Designing a minibinder against pyridoxal 5'-phosphate synthase

The target is pyridoxal 5'-phosphate synthase (glutamine hydrolyzing) from the Terrabacteria group.

Target sequence, possibly a single domain: METGTSRVKKGMAEMQKGGVIMDVMNAEQARIAEAAGASAVMALERVPSDIRAAGGVARMADPTVVEEVMKVVSIPVMAKARIGHFVEAKVLESMGVDYIDESEVLTPADEVFHINKKEFTVPFVCGARDLGEALRRIGEGASMLRTKGEPGTGNIVAR

Starting binder: SEERERLYRRLMKVALEAYDEQVRQGRYPGVSREEFRRIFQKMIEVFRLRANGEDDQIDKVFDLN

Modelled complex:
Amino acid sequence: METGTSRVKKGMAEMQKGGVIMDVMNAEQARIAEAAGASAVMALERVPSDIRAAGGVARMADPTVVEEVMKVVSIPVMAKARIGHFVEAKVLESMGVDYIDESEVLTPADEVFHINKKEFTVPFVCGARDLGEALRRIGEGASMLRTKGEPGTGNIVAR
Amino acid sequence: SEERERLYRRLMKVALEAYDEQVRQGRYPGVSREEFRRIFQKMIEVFRLRANGEDDQIDKVFDLN
């Protein structure tokens, strides 16, 4: 049965259809993205060069980046949570982000358990490479799909 | 700053509640609650160091892997 929360999530996903989501690392970048006509911004983590040099991969979005961005733009703010990390998603939801992107660039989606996104009020964006992956993400409660592995801008397909 | 520290305290509370919810649902996280708290606290310390521009201190915090 479709609930009021589910209906709101579908409406939010529809608003992003065909739009451009821009990655940002701070408030200045977020203001620039909004002025350029982005439909939403993705608040990224700060990645120091030494963590990156050690082979580190971006993890949960940096809460201070999320908070800074949310204070300065009126368009939706998205933040990333690692695939299957329920706690990360709950932390982001508690911060009031408009969307959670459950994705990792290097992790094949079907090789890990995913978050049951129906347990959240916030809509989720997921990557999918083919119809089978898309249907599985939708079955888990994803509200939007995009081309897997694209940072920054991407194609958004509502459910 | 005090505002940022309030945020971190709130996020820890949310994280522990989420941990407890997974356990109640029979989804065991593979670590004890206290171990989880310590791991999340280290993540917060990394966030704090980044926010303060003290990225060179992250090695001292980091035994996350």
């Amino acid at each position: 049965m479709e609930t009021g929360t589910s209906r709101v999530k579908k409406g939010m996903a529809e608003m992003q259809k065909g739009g451009v989501i821009m990655d940002v690392m701070n408030a200045e970048q977020a203001r620039i993205a909004e002025a350029a006509g982005a439909s939403a911004v993705m608040a990224l983590e700060r990645v120091p060069s030494d963590i990156r040099a050690a082979g580190g991969v971006a993890r949960m979005a940096d809460p201070t980046v999320v908070e800074e961005v949310m204070k300065v733009v009126s368009i939706p703010v998205m933040a990333k949570a690692r695939i299957g990390h329920f706690v990360e998603a709950k932390v982001l939801e508690s911060m009031g982000v408009d969307y959670i992107d459950e994705s990792e660039v290097l992790t094949p989606a079907d090789e890990v358990f995913h978050i049951n996104k129906k347990e959240f009020t916030v809509p989720f964006v997921c990557g999918a490479r083919d119809l089978g992956e898309a249907l599985r993400r939708i079955g888990e409660g994803a509200s939007m799909l995009r081309t897997k592995g694209e940072p920054g801008t991407g194609n958004i397909v509502a459910r | 700053s005090e505002e940022r520290e309030r945020l971190y305290r709130r996020l820890m509370k949310v994280a522990l509640e989420a941990y407890d919810e997974q356990v109640r649902q029979g989804r065991y996280p593979g670590v004890s609650r206290e171990e989880f708290r310590r791991i999340f606290q280290k993540m917060i310390e990394v966030f704090r160091l980044r926010a303060n521009g003290e990225d060179d201190q992250i090695d001292k915090v980091f035994d996350l892997n």

All structures and binding effects described here come from computer modelling and have not been measured.

1. The first candidate combines the binder mutations L7→Y in helix 1, R27→Y in a loop and R50→A in helix 2. It is expected to be a weaker binder than the starting design, which remains the incumbent. Neither has a reliable placement on the target, so contacts cannot explain the difference.

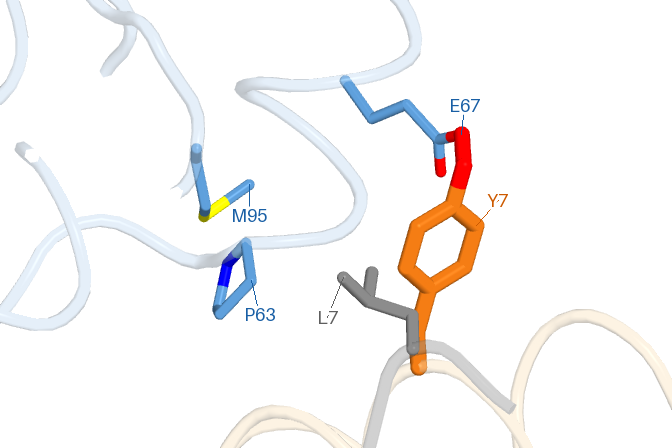
L7→Y near target P63, E67 and M95, with the old side chain gray, the new one orange and target residues blue. Each close-up shows one of several predicted models, with close polar atoms joined by dashes; the text follows the consensus of the predictions, so the two can differ.

2. S1→D puts an acidic side chain at the binder's N-terminus. Predicted binding is essentially unchanged, and the incumbent stays. The added charge does nothing to settle how the two proteins meet.

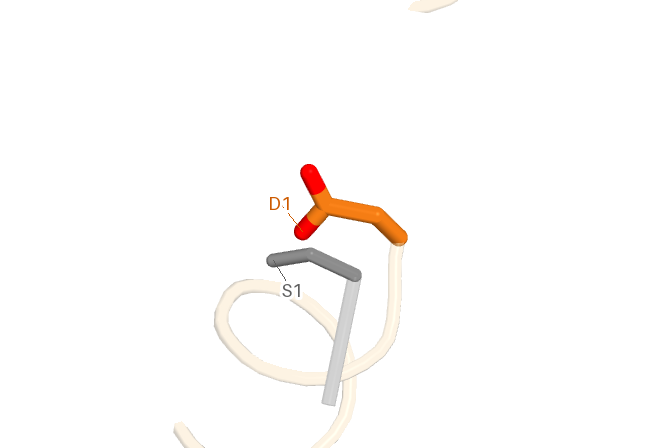
S1→D, with no target residue near enough to draw.

3. Y8→T in helix 1 is paired with R50→A. The calculation disfavors the pair, and it is dropped. Both mutations shorten a large side chain, but with the binding mode still uncertain, no lost interaction can be identified.

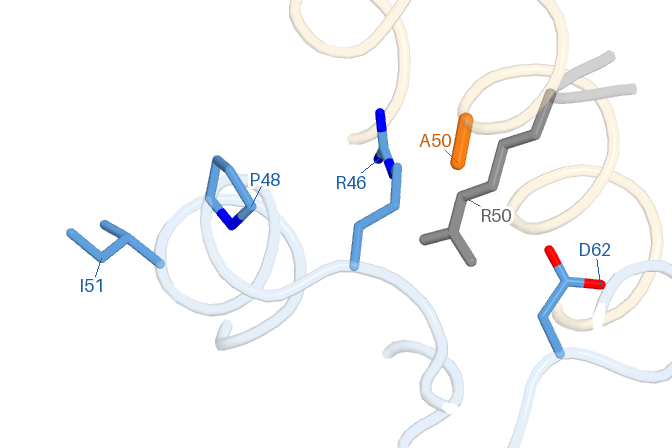
R50→A near target R46, P48, I51 and D62.

4. R27→I in the loop accompanies F36→I and A51→S in helix 2. The calculation has no real preference between this candidate and the incumbent, which is retained. There is still no dependable interface to interpret.

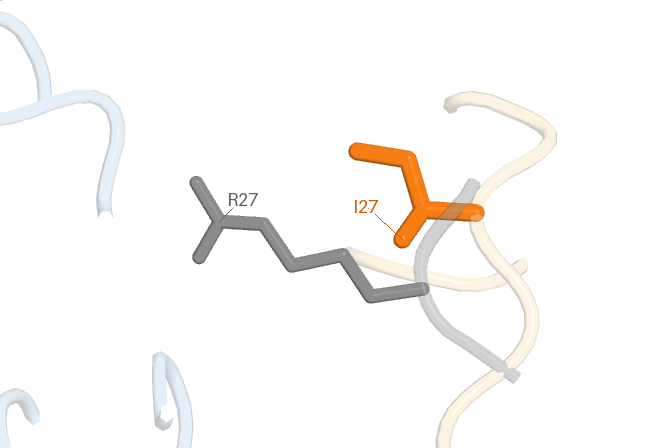
R27→I, with no target residue in drawing range.

5. D63→L replaces an acid with a hydrophobic residue in the binder's C-terminal tail. The mutation is predicted to destabilize the complex and is discarded. The placement is unresolved before and after, leaving the cause unknown.

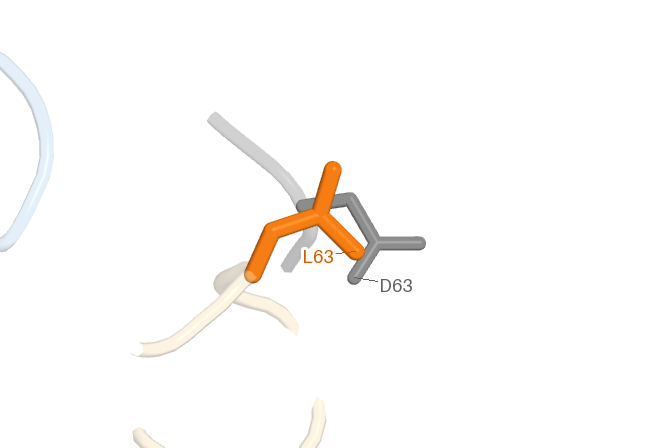
D63→L, with no target residue close enough to show.

6. L11→V shortens a hydrophobic side chain in helix 1. Predicted binding is stronger, and the candidate becomes the incumbent. The binder now takes up a well-defined position, with V11 resting against target P63 and V91. Valine is one carbon smaller than leucine and branches nearer the backbone, which plausibly lets the helix sit closer to this nonpolar patch.

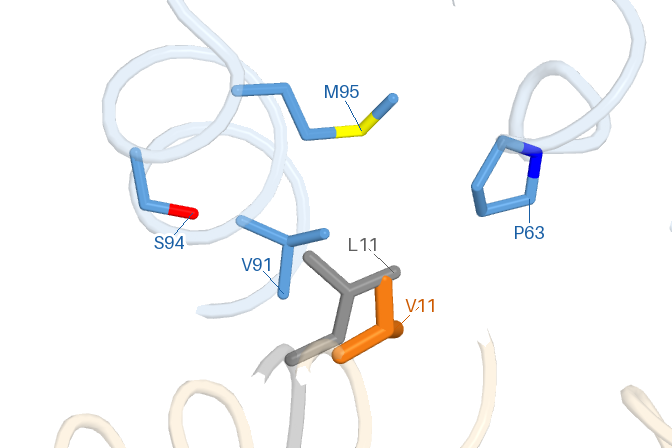
L11→V beside target P63, V91, S94 and M95.

7. This candidate carries L7→G in helix 1, F47→P in helix 2 and D59→V in helix 3. It is expected to be a much weaker binder and is set aside. In the incumbent, L7 lies against target P63, T64 and E67, and F47 against target E45, A61, D62 and P63, while D59 makes no lasting contact. The candidate has no reliable placement. Glycine and proline remove packing surface and both tend to disrupt helices, so either could be responsible.

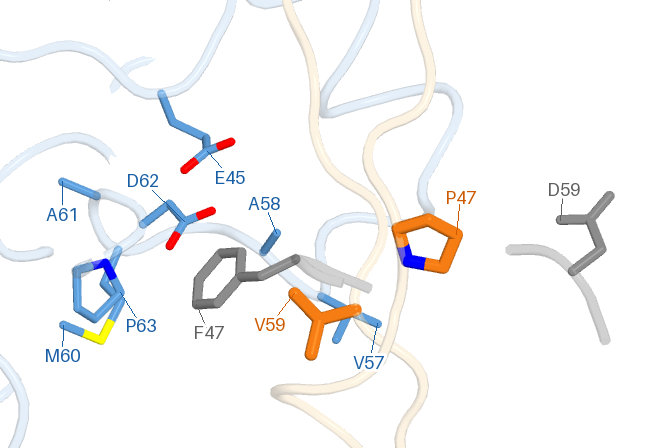
F47→P and D59→V, shown with target E45, V57, A58 and M60 through P63.

8. F40→W, M43→R and F47→W all fall along helix 2. Together they are predicted to stabilize the complex greatly, and all pass into the new incumbent. F40 touches only target M60, whereas the larger W40 also reaches V87, E88 and V91. R43 trades methionine's packing on target V57, A58 and M60 for a salt bridge with E88, though it comes near the like-charged R82. W47 keeps target A61, D62 and P63 but gives up E45. Wider aromatic coverage and charge pairing are both plausible contributors.

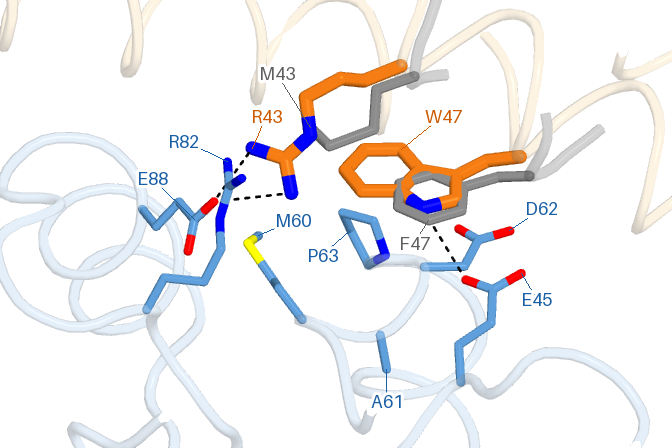
F47→W and M43→R among target E45, M60 through P63, R82 and E88.

9. V14→T in helix 1 comes with R50→M in helix 2. Predicted binding stays about level, and neither is adopted. Threonine, similar in shape to valine, holds on to target V91 but loses S94. M50 exchanges a salt bridge with target E45 for packing on E45 and R46, and binder D55 picks up target P48. Either that salt bridge matters little or the new packing compensates.

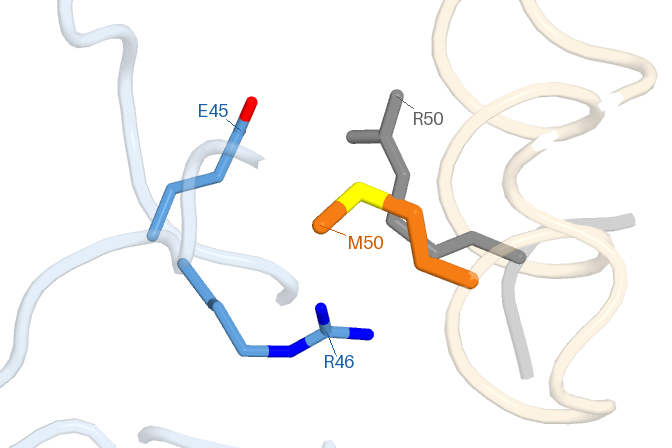
R50→M next to target E45 and R46.

10. L7→F and A18→N both alter helix 1. The calculation strongly disfavors them, so the incumbent stands. L7 had covered target P63, T64 and E67, and A18 had nestled against target F86, V87 and K90, but the candidate finds no clear binding mode. A rigid ring may crowd the first site, and a polar amide may suit the largely nonpolar second site poorly.

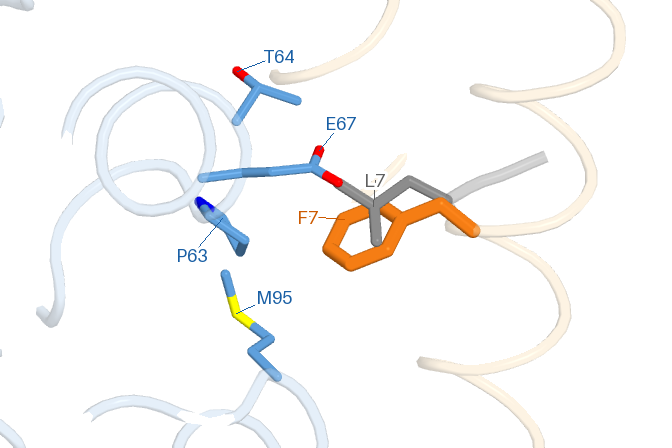
L7→F near target P63, T64, E67 and M95.

11. Also in helix 1, R10→M is combined with V14→L. Predicted binding is much weaker, and the candidate is dropped. R10 only grazes target E67 and M95, and M10 makes no persistent contact. L14 keeps target S94 but loses V91. The longer leucine may fit less well than valine, although removing a positive charge near target E67 could also be costly.

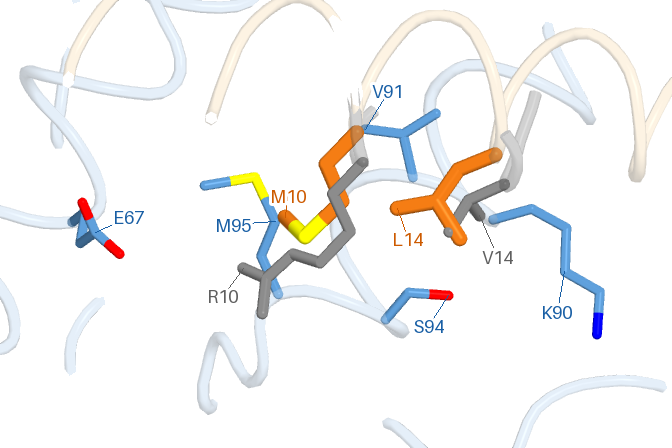
V14→L and R10→M with target E67, K90, V91, S94 and M95.

12. I39→E introduces an acid into helix 2. The predicted stability of the complex hardly changes, and I39 is kept. Neither side chain engages the target consistently, which probably explains the tolerance. Elsewhere, binder R4 gains a salt bridge with target D62 and a hydrogen bond to T64, without evident benefit.

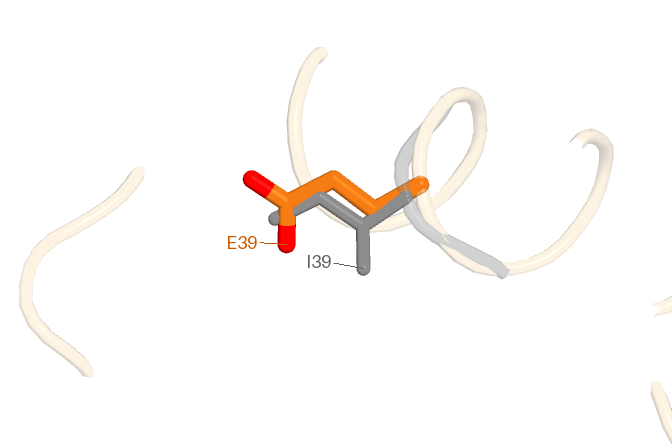
I39→E, with no target residue near enough to appear.

13. V11→L and W47→F restore starting residues, while V14→M lengthens a helix 1 side chain. This candidate is expected to be a far weaker binder and is not kept. V11 and V14 had shared target V91, and W47 had covered target A61 through P63; now the placement is uncertain. Since L11→V alone produced a defined interface, its reversal is a likely contributor, though the other mutations may add to the loss.

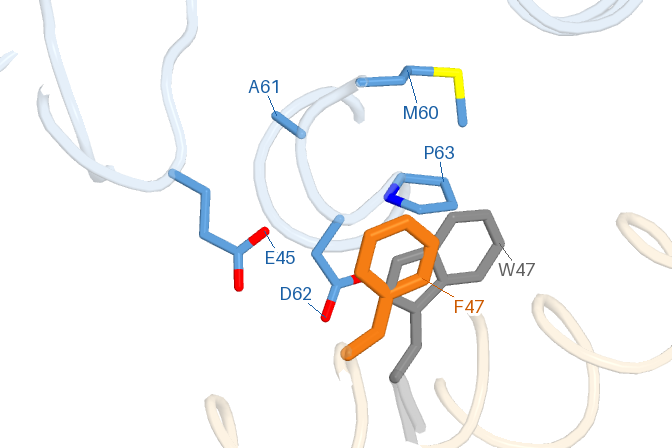
W47→F beside target E45 and M60 through P63.

14. W40→M is the only mutation here, in helix 2. It is predicted to destabilize the complex, and tryptophan stays. W40 spans target M60, V87, E88 and V91, whereas methionine holds no steady contact at all. This isolated change suggests that the site rewards a broad, rigid ring, and that a flexible hydrophobic chain is not enough.

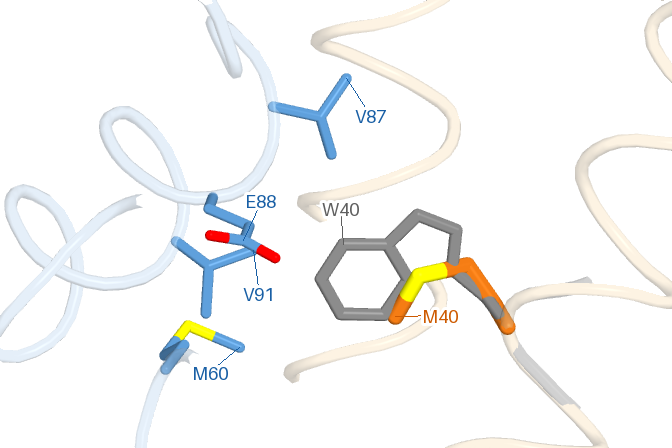
W40→M near target M60, V87, E88 and V91.

15. L7→R and Q22→I in helix 1 join W47→R in helix 2. The calculation heavily disfavors the set, leaving the incumbent in place. L7 and W47 had both leaned on target P63, and Q22 on target F86, but the candidate has no dependable placement. Although acidic target residues lie nearby, the arginines may be poor substitutes for nonpolar cover over the proline.

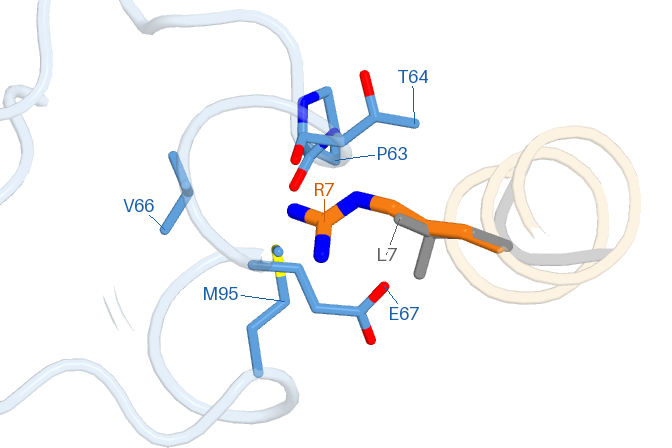
L7→R with target P63, T64, V66, E67 and M95.

16. R4→I and Y8→H lie one turn apart in helix 1. Predicted binding is much the same, and the incumbent is retained. Isoleucine packs against target T64 as arginine does. H8 loses tyrosine's hydrogen bond and packing with target D62 and only brushes T64. The interaction with D62 therefore seems dispensable, unless I4 offsets its loss.

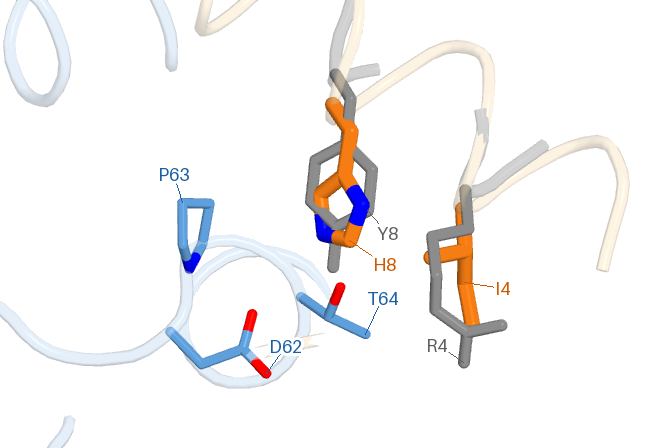
Y8→H and R4→I beside target D62, P63 and T64.

17. L7→Y and A15→S in helix 1 are combined with R43→E in helix 2. The candidate is predicted to destabilize the complex severely and is discarded. L7 had packed around target P63, A15 had lightly touched target V87 and V91, and R43 had paired with target E88. No clear binding mode survives. Reversing the charge would set acid against acid at E88, while tyrosine may be too bulky at position 7; the effects cannot be separated.

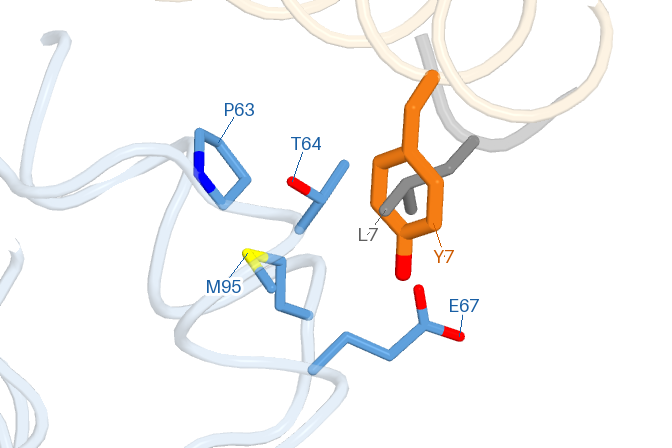
L7→Y near target P63, T64, E67 and M95.

18. R4→L in helix 1 is paired with F36→H in helix 2. This candidate is expected to be a stronger binder and becomes the incumbent. L4 still lies against target T64, and H36 against target V87. The differences appear elsewhere in the binder: Y8 leaves target D62 to hydrogen-bond with T64, L7 loses T64, V14 gains target K90, and R43 approaches the like-charged target R59. A subtle reseating may be involved, but the contacts do not clearly explain the gain or assign it to either mutation.

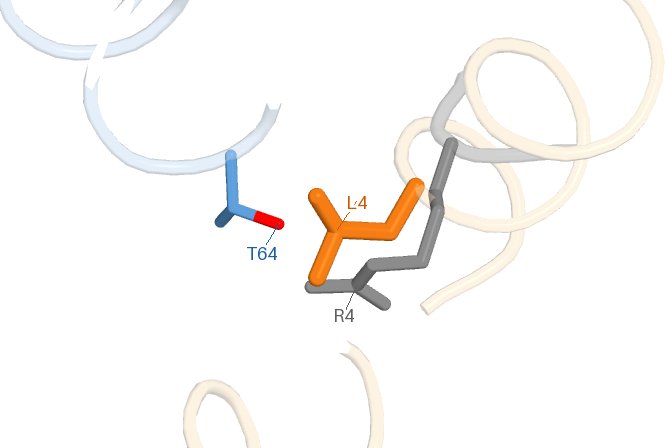
R4→L against target T64.

19. L4→Q and A18→Q in helix 1, with H36→N in helix 2, introduce amide side chains. Predicted binding is far weaker, and the incumbent holds. Q4 keeps target T64, but Q18 loses target F86 and N36 loses target V87. Binder E21 also leaves F86, W40 leaves target V91, and Y8 moves its hydrogen bond back to target D62. As with asparagine earlier, a larger polar group at position 18 may push the binder off this hydrophobic surface, though neither substitution is tested alone.

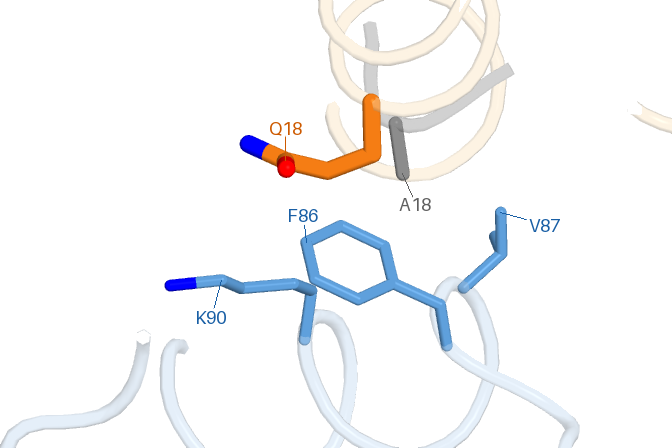
A18→Q beside target F86, V87 and K90.

The best design overall is candidate 18, which carries R4→L, L11→V, F36→H, F40→W, M43→R and F47→W. It has a confidently modelled interface and is expected to be a far stronger binder than the starting design.

Final binder: SEELERLYRRVMKVALEAYDEQVRQGRYPGVSREEHRRIWQKRIEVWRLRANGEDDQIDKVFDLN

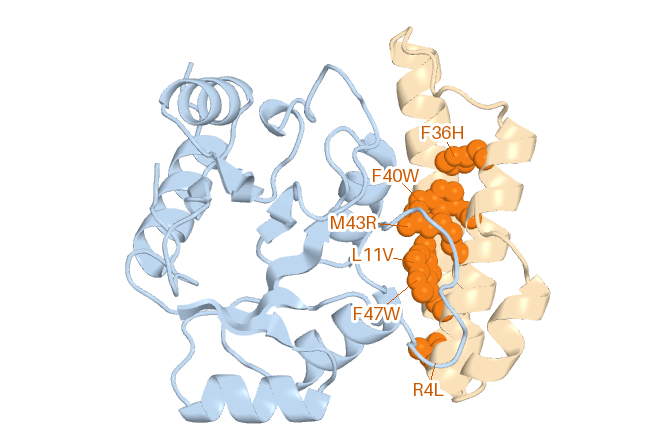
The final complex, with the target pale blue, the binder pale orange and side chains that differ from the start as orange spheres.

The predictions favor a binder that uses two helices to cover the target's nonpolar surface at M60, P63, F86, V87 and V91. Helix 1 contributes compact side chains: valine at position 11 against target P63 and V91, valine at 14 against V91, and alanine at 18 against F86 and V87. Leucine at 7 covers target P63, E67 and M95. Helix 2 contributes broad rings, with W40 across target M60, V87, E88 and V91, and W47 over target M60, D62 and P63. Only the preferences for V11 and W40 rest on single mutations.

Around this core, the favored design pairs binder R43 with target E88, R50 with E45 and E3 with K71. Binder Y8 hydrogen-bonds to target T64, and R10 to the backbone of target S94. L4 and H36 are favored as a pair, while binder positions 8, 39 and 50 appear more tolerant of change.

The calculation argues against leucine at binder position 11 and methionine at 40. On the less certain evidence of combined mutations, it also discourages replacing L7, lengthening V14, putting an amide at 18, an acid at 43, or proline or arginine at 47.